Side-chain swaps in a nanobody designed against a metal-binding protein

The target was a metal-binding protein, or possibly one domain of it: MTSTSSSLNEKTDRDTAPGVVVYVCRSCRSEADPNADPRTGATLAQAAVALGQAEGVDVRSVNCLANCKRGLSAAVRSADGWSYMFGSLSEDDAADLLVGARLLSSAPDGLMPWRGRPDSLKRGLVARIPPLNFTEET

The starting nanobody, numbered sequentially like the target, was: EVQLVESGGGLVQPGGSLRLSCAASGYTSSILFTGWYRQAPGKGREFVAAIFRSGRIYYADSVKGRFTISRDNSKNTVYLQMNSLRAEDTAVYYCAALYRRGLPKIYWGQGTQVTVSS

Backbone model:
Amino acid sequence: MTSTSSSLNEKTDRDTAPGVVVYVCRSCRSEADPNADPRTGATLAQAAVALGQAEGVDVRSVNCLANCKRGLSAAVRSADGWSYMFGSLSEDDAADLLVGARLLSSAPDGLMPWRGRPDSLKRGLVARIPPLNFTEET
Amino acid sequence: EVQLVESGGGLVQPGGSLRLSCAASGYTSSILFTGWYRQAPGKGREFVAAIFRSGRIYYADSVKGRFTISRDNSKNTVYLQMNSLRAEDTAVYYCAALYRRGLPKIYWGQGTQVTVSS
Repeated sequence: MTSTSSSLNEKTDRDTAPGVVVYVCRSCRSEADPNADPRTGATLAQAAVALGQAEGVDVRSVNCLANCKRGLSAAVRSADGWSYMFGSLSEDDAADLLVGARLLSSAPDGLMPWRGRPDSLKRGLVARIPPLNFTEET
Repeated sequence: EVQLVESGGGLVQPGGSLRLSCAASGYTSSILFTGWYRQAPGKGREFVAAIFRSGRIYYADSVKGRFTISRDNSKNTVYLQMNSLRAEDTAVYYCAALYRRGLPKIYWGQGTQVTVSS
């Protein structure tokens, strides 16, 4: 008895980055192709959403992350850990966002590890944001 | 019209090799990436490898060192060389492409069966 039914465009039933959502700005333009239609940010967002559906990462397009002058832009948000804002991404960086999401999801200290982090998510780091209940002890 | 046609699947013994091809037609100059996913019976779809327009390449950890993705732009074709095949590599392999202009959506081929069995 085998029940297999899948649309190649349906989201996989496997969640490989639980507790993490990636948001990608669809309105950003890049310096490399500033007149692209659709915008380069929209291309990155659609690629990241499609790859997320294929690989079990929750990726969502958003209209703007208020960082378009340092685009392309994305955020990797954690329910219980630190959240990360990135700029200076290219349309080729969709898979790197998924890697970053999985790294953050599996990090026991809630921080995206530097070792293993894609270069785009090192160079492009704008900020990290503490968890909602963060309290500095010292 | 965008179409992807896979070929090169077949039956092979463990330790053997196969080379898959994915030939693209349509807006080939606008391809952002071409890649391979696989799905075994009763299992979820799994990423295998991708090559981006820039030449940037990704592999799933399970295939690193055994599989090689490459591209021939003159033929609009992407290849997956699969060496040291194992029984767990048995799956339908799907080519996937994203076009960056016009219709920026992922396109899928129909799949080619790879069976690794003694």

All structures and changes in binding described here were predicted by computer, and none was measured in the laboratory.

The first candidate carried p.Arg56Lys and was predicted to bind far more readily than the starting design. In the binder's CDR2, Arg56 had formed salt bridges with the target's Asp93 and Asp96. Lysine kept these and also rested against Asp92, so its smaller charged tip may fit this acidic patch better. Elsewhere, binder Arg101 gained a hydrogen bond to the backbone of target Asp37, while binder Arg45 lost its bond to that of Leu8. This candidate became the current lead.

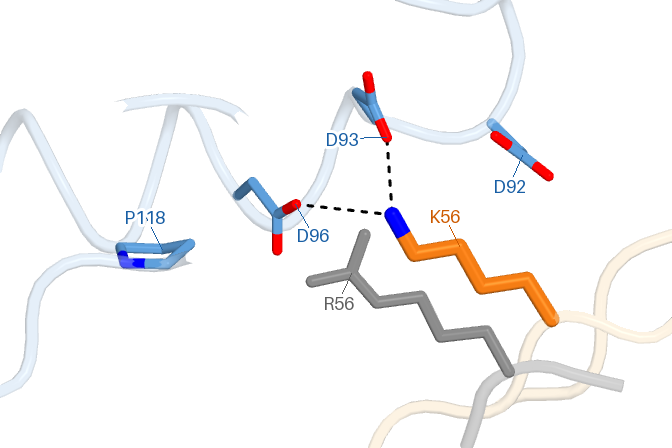
The p.Arg56Lys swap beside target Asp92, Asp93, Asp96 and Pro118, with the old side chain gray, the new one orange and target residues blue. Dashes in these pictures mark polar contacts in a single prediction; a bond that most other predictions lack is treated as absent in the text.

For p.Pro104Ala, the prediction was a large setback. This CDR3 proline had lain against Gln46, Val49 and Ala50 on a target helix, and with alanine no reliable binding pose emerged. The ring probably supplied both a nonpolar surface and a constraint on the loop. Proline was retained.

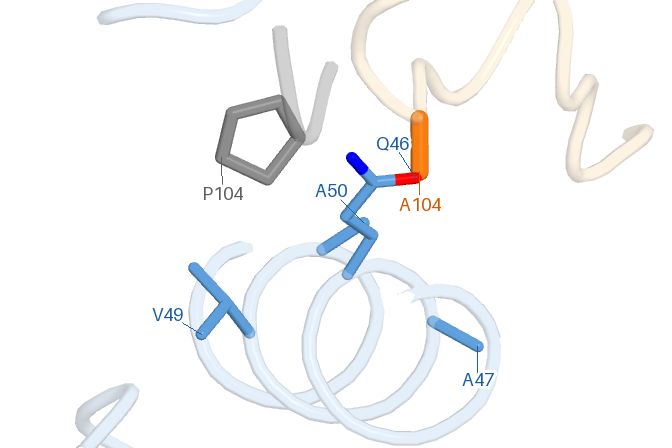
The p.Pro104Ala swap near target Gln46, Ala47, Val49 and Ala50.

The p.Leu103Asn variant was expected to bind much less tightly than the current lead. The backbone of CDR3 Leu103 had hydrogen-bonded to target Gln46, whereas asparagine made no consistent contact. Binder Arg101 also lost its hold on target Asp37, Pro38 and Gln46, suggesting a disturbed loop. Although binder Arg53 gained a salt bridge with target Glu91, the swap was dropped.

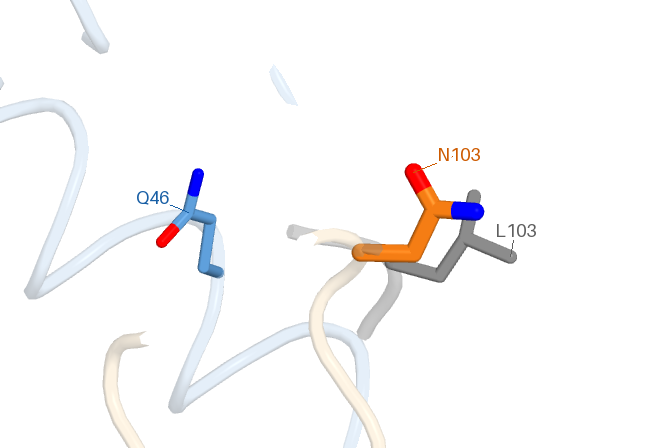
The p.Leu103Asn swap near target Gln46.

In the computational screen, p.Leu103Glu was predicted to strengthen binding. Glutamate preserved leucine's backbone hydrogen bond to target Gln46, and framework Arg45 of the binder gained hydrogen bonds with target Leu8 and Arg14. The glutamate side chain had no evident partner, so the contacts did not explain why it fared better than leucine or asparagine. This candidate, carrying Lys56 and Glu103, became the current lead.

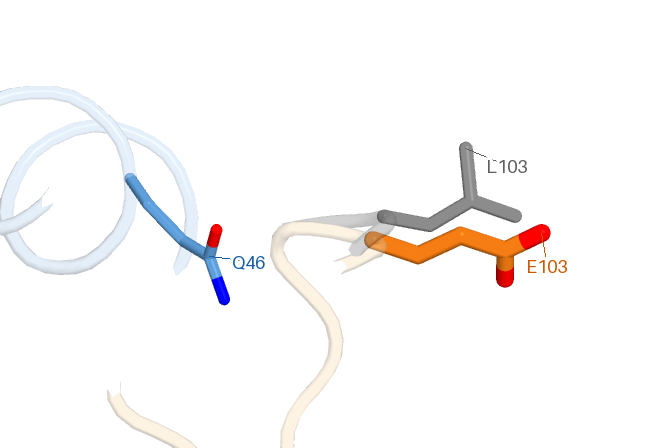
The p.Leu103Glu swap near target Gln46.

Built next on this new background, p.Pro104Ala gave a far weaker predicted binder. Alanine touched target Gln46 but no longer reached Val49 or Ala50 as proline had. Binder Tyr99 and Arg101 lost their backbone bonds to Gln46, and Arg101 left target Pro38. These wider losses supported the idea that the ring organized CDR3, and proline stayed.

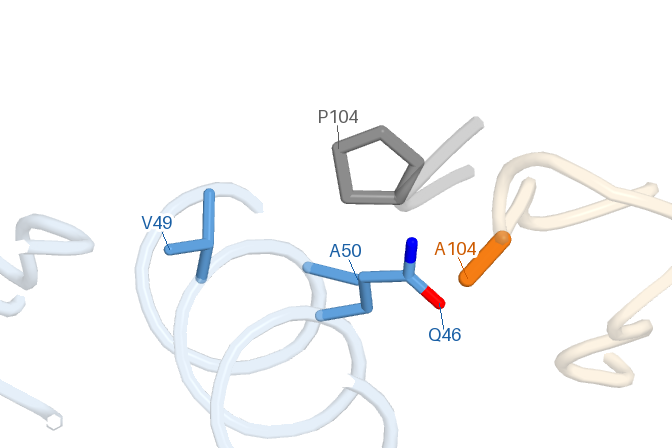
The p.Pro104Ala swap in the Glu103 background, near target Gln46, Val49 and Ala50.

When p.Leu32Ile was evaluated, the modelled binding was much looser than that of the current lead. In CDR1, leucine had contacted target Thr43 and Glu91; isoleucine kept Thr43 but exchanged Glu91 for Gln46. Binder Arg101 and Gly102 lost their backbone bonds to Gln46, and Arg100 replaced Arg101 against target Pro38. Branching closer to the backbone may have crowded CDR3, and the swap was discarded.

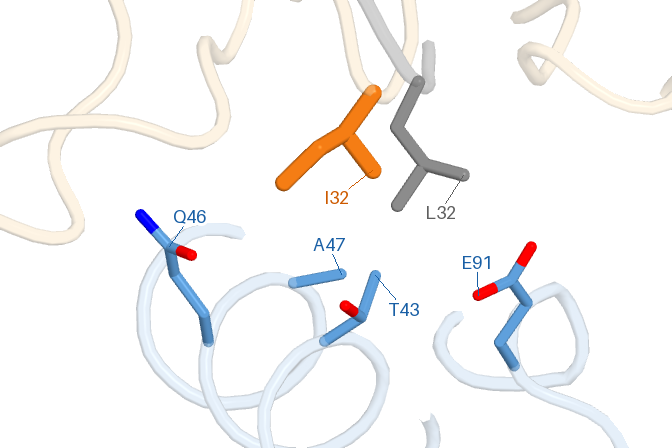
The p.Leu32Ile swap among target Thr43, Gln46, Ala47 and Glu91.

With p.Lys56His, the binder was predicted to engage the target far less readily. Histidine only grazed target Asp92 and formed neither of lysine's salt bridges, to Asp93 or Asp96. Being shorter and mostly uncharged at neutral pH, it presumably lacked the reach and charge that lysine and arginine both offered. Lysine was kept.

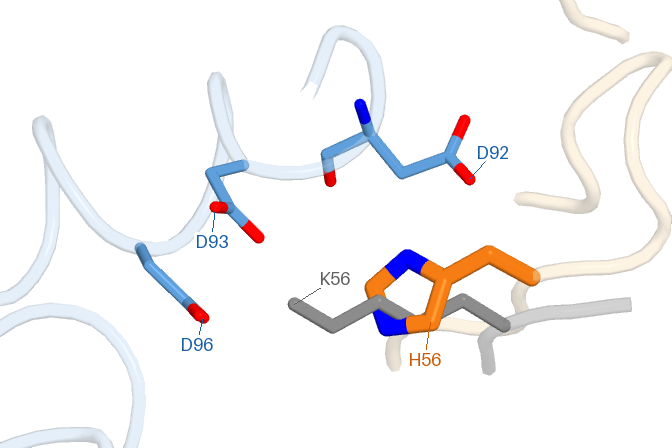
The p.Lys56His swap beside target Asp92, Asp93 and Asp96.

The computed result for p.Tyr107Lys was a severe setback. Tyr107, at the end of CDR3, had no persistent contact with the target, yet the lysine variant could not be placed with confidence. The contacts offered no explanation, though the aromatic ring may have supported the binder's own loop. The current lead was unchanged.

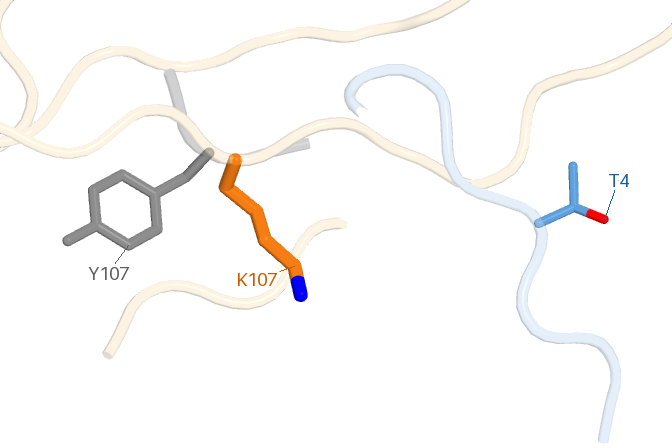
The p.Tyr107Lys swap with target Thr4.

The p.Gly102Pro variant was expected to hold the target far less tightly than the current lead. The backbone of CDR3 Gly102 had hydrogen-bonded to target Gln46, but proline made no lasting contact and the binder shifted position. Binder Tyr99 and Arg101 lost their backbone bonds to Gln46 as well. Proline has no amide hydrogen and restricts backbone angles, either of which could have upset this turn. It was not adopted.

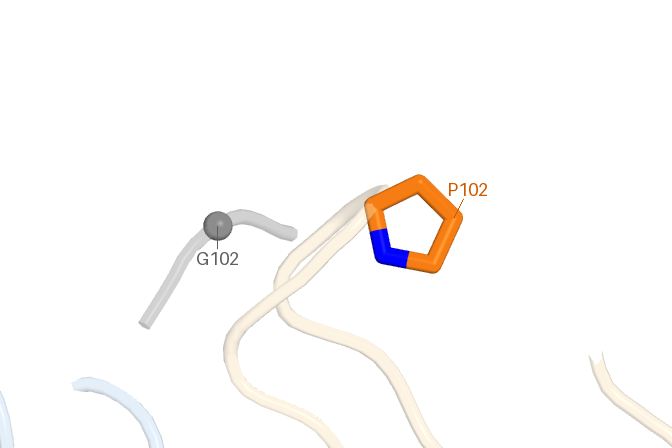
The p.Gly102Pro swap, with the old binder laid onto the new pose and no target residue close enough to be drawn.

At the same position, p.Gly102Tyr was predicted to weaken binding. Tyrosine preserved the backbone bond to target Gln46, but binder Arg101 drew away from target Pro38, and Lys56 from Asp92. The penalty was smaller than with proline, suggesting that the turn needed its hydrogen bond and also benefited from glycine's flexibility or small size. Glycine remained.

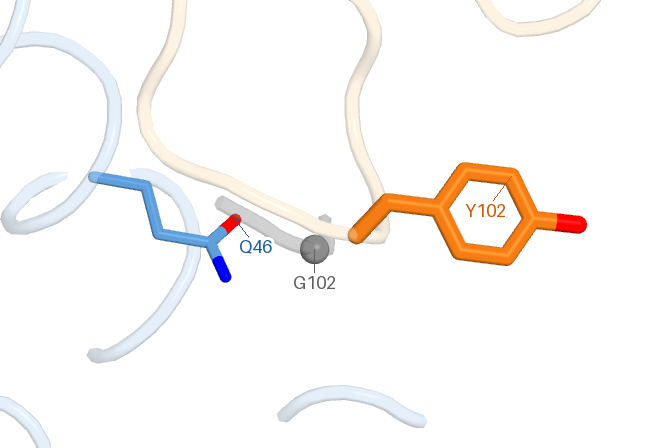
The p.Gly102Tyr swap near target Gln46.

The p.Pro104Tyr variant, made from the current lead, was by prediction much the weaker binder. Proline's fit against target Gln46, Val49 and Ala50 gave way to a complex with no dependable pose. Since a larger side chain fared poorly, as a smaller one had, proline's particular shape and rigidity seemed to matter. The swap was rejected.

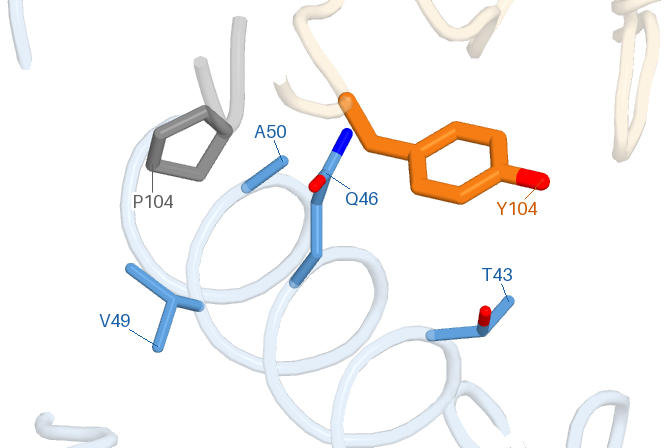
The p.Pro104Tyr variant laid onto the earlier design's pose, near target Thr43, Gln46, Val49 and Ala50.

Evaluation of p.Tyr58Ile yielded a far looser predicted binder than the current lead. In CDR2, tyrosine had rested against target Ala95 and Asp96 and hydrogen-bonded to Asp96 and the backbone of Asp92. The isoleucine variant found no convincing pose, perhaps because its side chain could offer no hydrogen bond to this acidic surface. It was set aside.

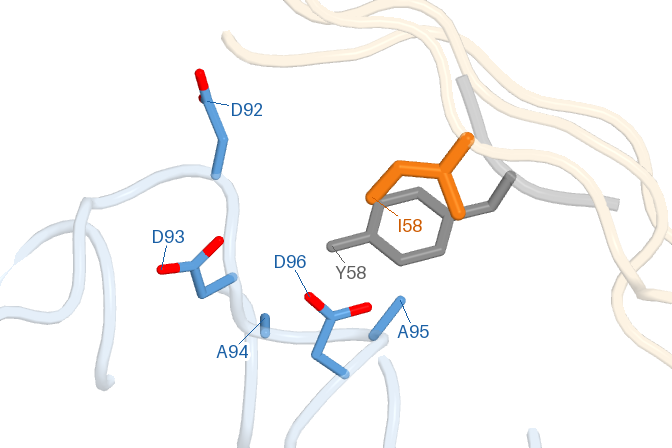
The p.Tyr58Ile swap beside target Asp92, Asp93, Ala94, Ala95 and Asp96.

Carrying p.Arg100Ile, the binder was modelled as binding much less readily. CDR3 Arg100 had made a salt bridge with target Glu91 and a backbone hydrogen bond to Thr43, whereas isoleucine merely brushed Gln46. The pose moved, framework Arg45 and Tyr94 of the binder let go of target Leu8, and binder Tyr99 lost its bond to Gln46. A branched, nonpolar residue apparently suited this part of the loop poorly, and arginine was retained.

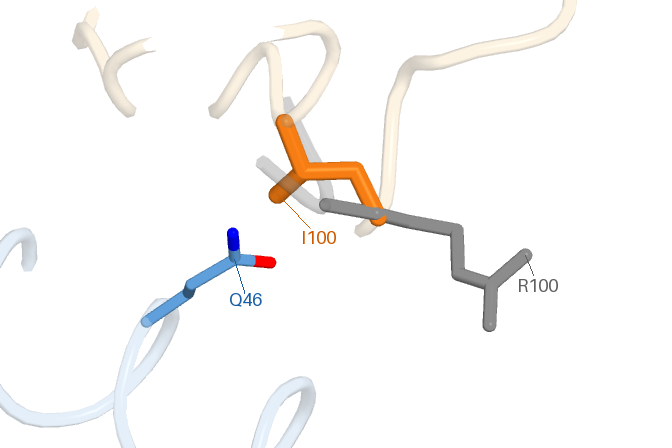
The p.Arg100Ile swap near target Gln46, with the old binder laid onto the new pose.

For p.Tyr58Asn, the prediction was an improvement. Asparagine kept the contact with target Ala95 and the hydrogen bond to Asp96, while giving up tyrosine's bond to the Asp92 backbone and its packing against Asp96. Taken with isoleucine, this suggested that hydrogen bonding to Asp96 mattered more than bulk, although the contacts did not show why asparagine surpassed tyrosine. Asn58 joined Lys56 and Glu103 in the current lead.

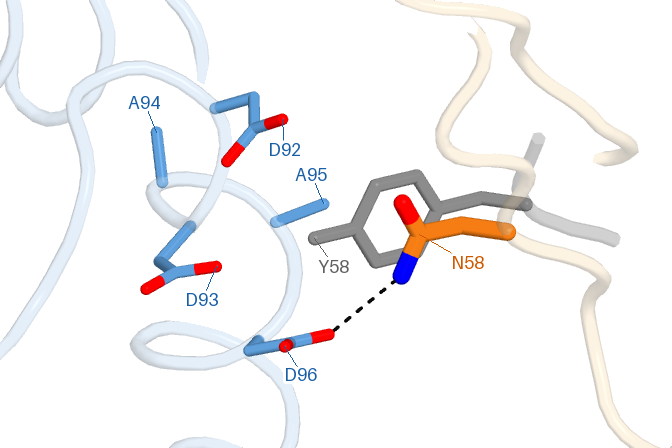
The p.Tyr58Asn swap beside target Asp92, Asp93, Ala94, Ala95 and Asp96.

The p.Arg101Gly variant was expected to bind about as well as the current lead. Arginine's hydrogen bond to the backbone of target Asp37 and its contact with Pro38 were replaced by a backbone bond from glycine to Gln46. Binder Arg100 lost its salt bridge to target Glu91 and its bond to Thr43, while binder Leu32 and Leu98 gained contacts with Thr43 and Gln46, respectively. These exchanges may have balanced out, and the swap was not carried forward.

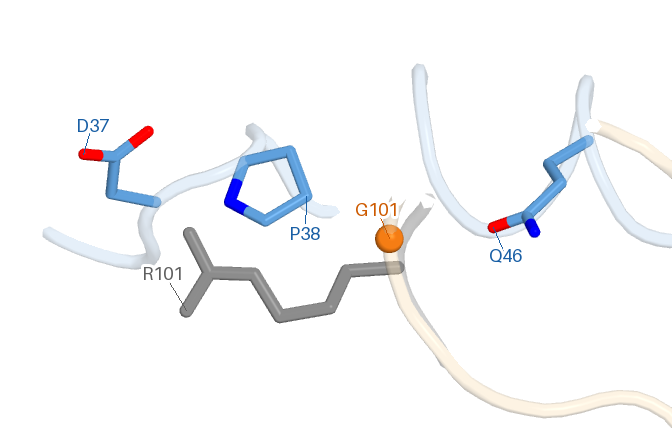
The p.Arg101Gly swap near target Asp37, Pro38 and Gln46.

In the screen, p.Ser54Gly was predicted to leave binding essentially unchanged. CDR2 Ser54 had hydrogen-bonded to target Asp92, and glycine did so through its backbone, which probably made the hydroxyl dispensable. Binder Phe52 gained contacts with target Leu51 and Ala94, while binder Arg100 again lost its salt bridge to Glu91. Serine stayed.

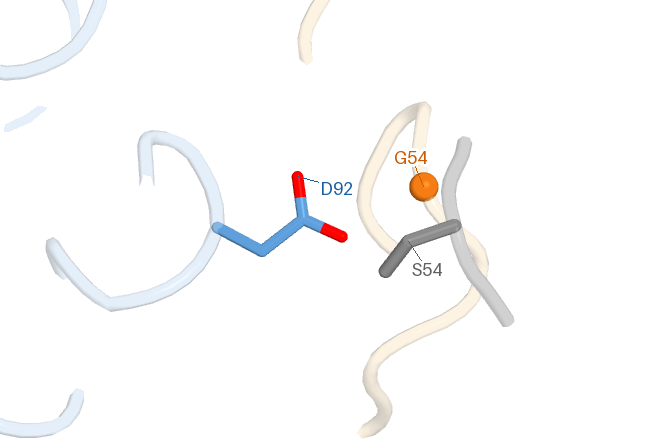
The p.Ser54Gly swap beside target Asp92.

Built from the current lead, p.Leu98Thr was neither clearly stronger nor weaker in predicted binding. CDR3 Leu98 had covered target Ala47 and Ala50, whereas the shorter threonine only skimmed Gln46 and Ala50. Binder Ile106 lost contact with target Leu51, and binder Leu32 gained one with Thr43. This nonpolar packing seemed to contribute little on balance, and the swap was not kept.

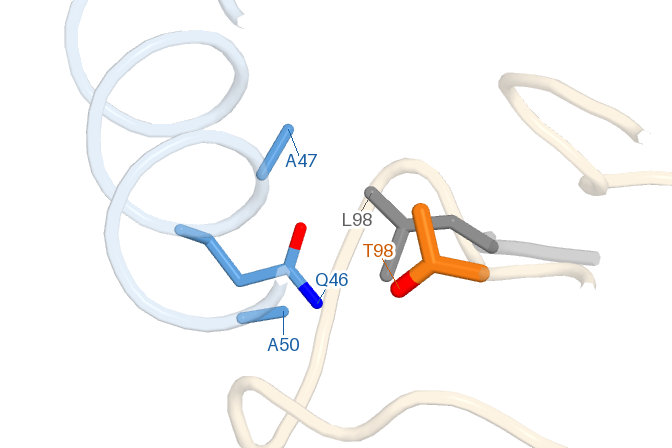
The p.Leu98Thr swap near target Gln46, Ala47 and Ala50.

The best design overall was therefore p.Arg56Lys + p.Tyr58Asn + p.Leu103Glu, which had a confidently modelled interface and was predicted to bind far better than the starting nanobody.

Its sequence was: EVQLVESGGGLVQPGGSLRLSCAASGYTSSILFTGWYRQAPGKGREFVAAIFRSGKINYADSVKGRFTISRDNSKNTVYLQMNSLRAEDTAVYYCAALYRRGEPKIYWGQGTQVTVSS

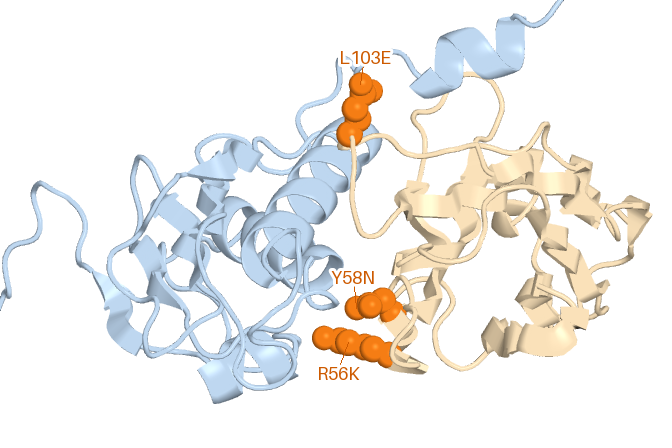
The whole final complex, with the target pale blue, the binder pale orange and the side chains that differ from the start as orange spheres.

Against the target's acidic patch of Asp92, Asp93 and Asp96, the predictions favored a long, positively charged side chain at binder position 56, lysine above arginine, and a hydrogen-bonding one at 58, asparagine above tyrosine. Histidine at 56 and isoleucine at 58 were choices to avoid. Binder Phe33, Tyr37, Arg45, Phe47, Tyr94 and Trp108 also lined the interface around target Leu8, Leu51, Ala54 and Glu55, but their preferences were untested.

Along the target helix bearing Thr43, Gln46, Val49 and Ala50, the predictions favored a CDR3 shaped to present its backbone to Gln46, with glycine at binder position 102, glutamate at 103 and proline at 104. They also favored keeping binder Leu32, Tyr107 and Arg100, although the last of these could lose its salt bridge without a net penalty. Positions 54, 98 and 101 each tolerated a smaller residue. The swaps to avoid were those that appeared to disturb this loop, even when they were as conservative as isoleucine for leucine or involved a side chain with no steady contact of its own.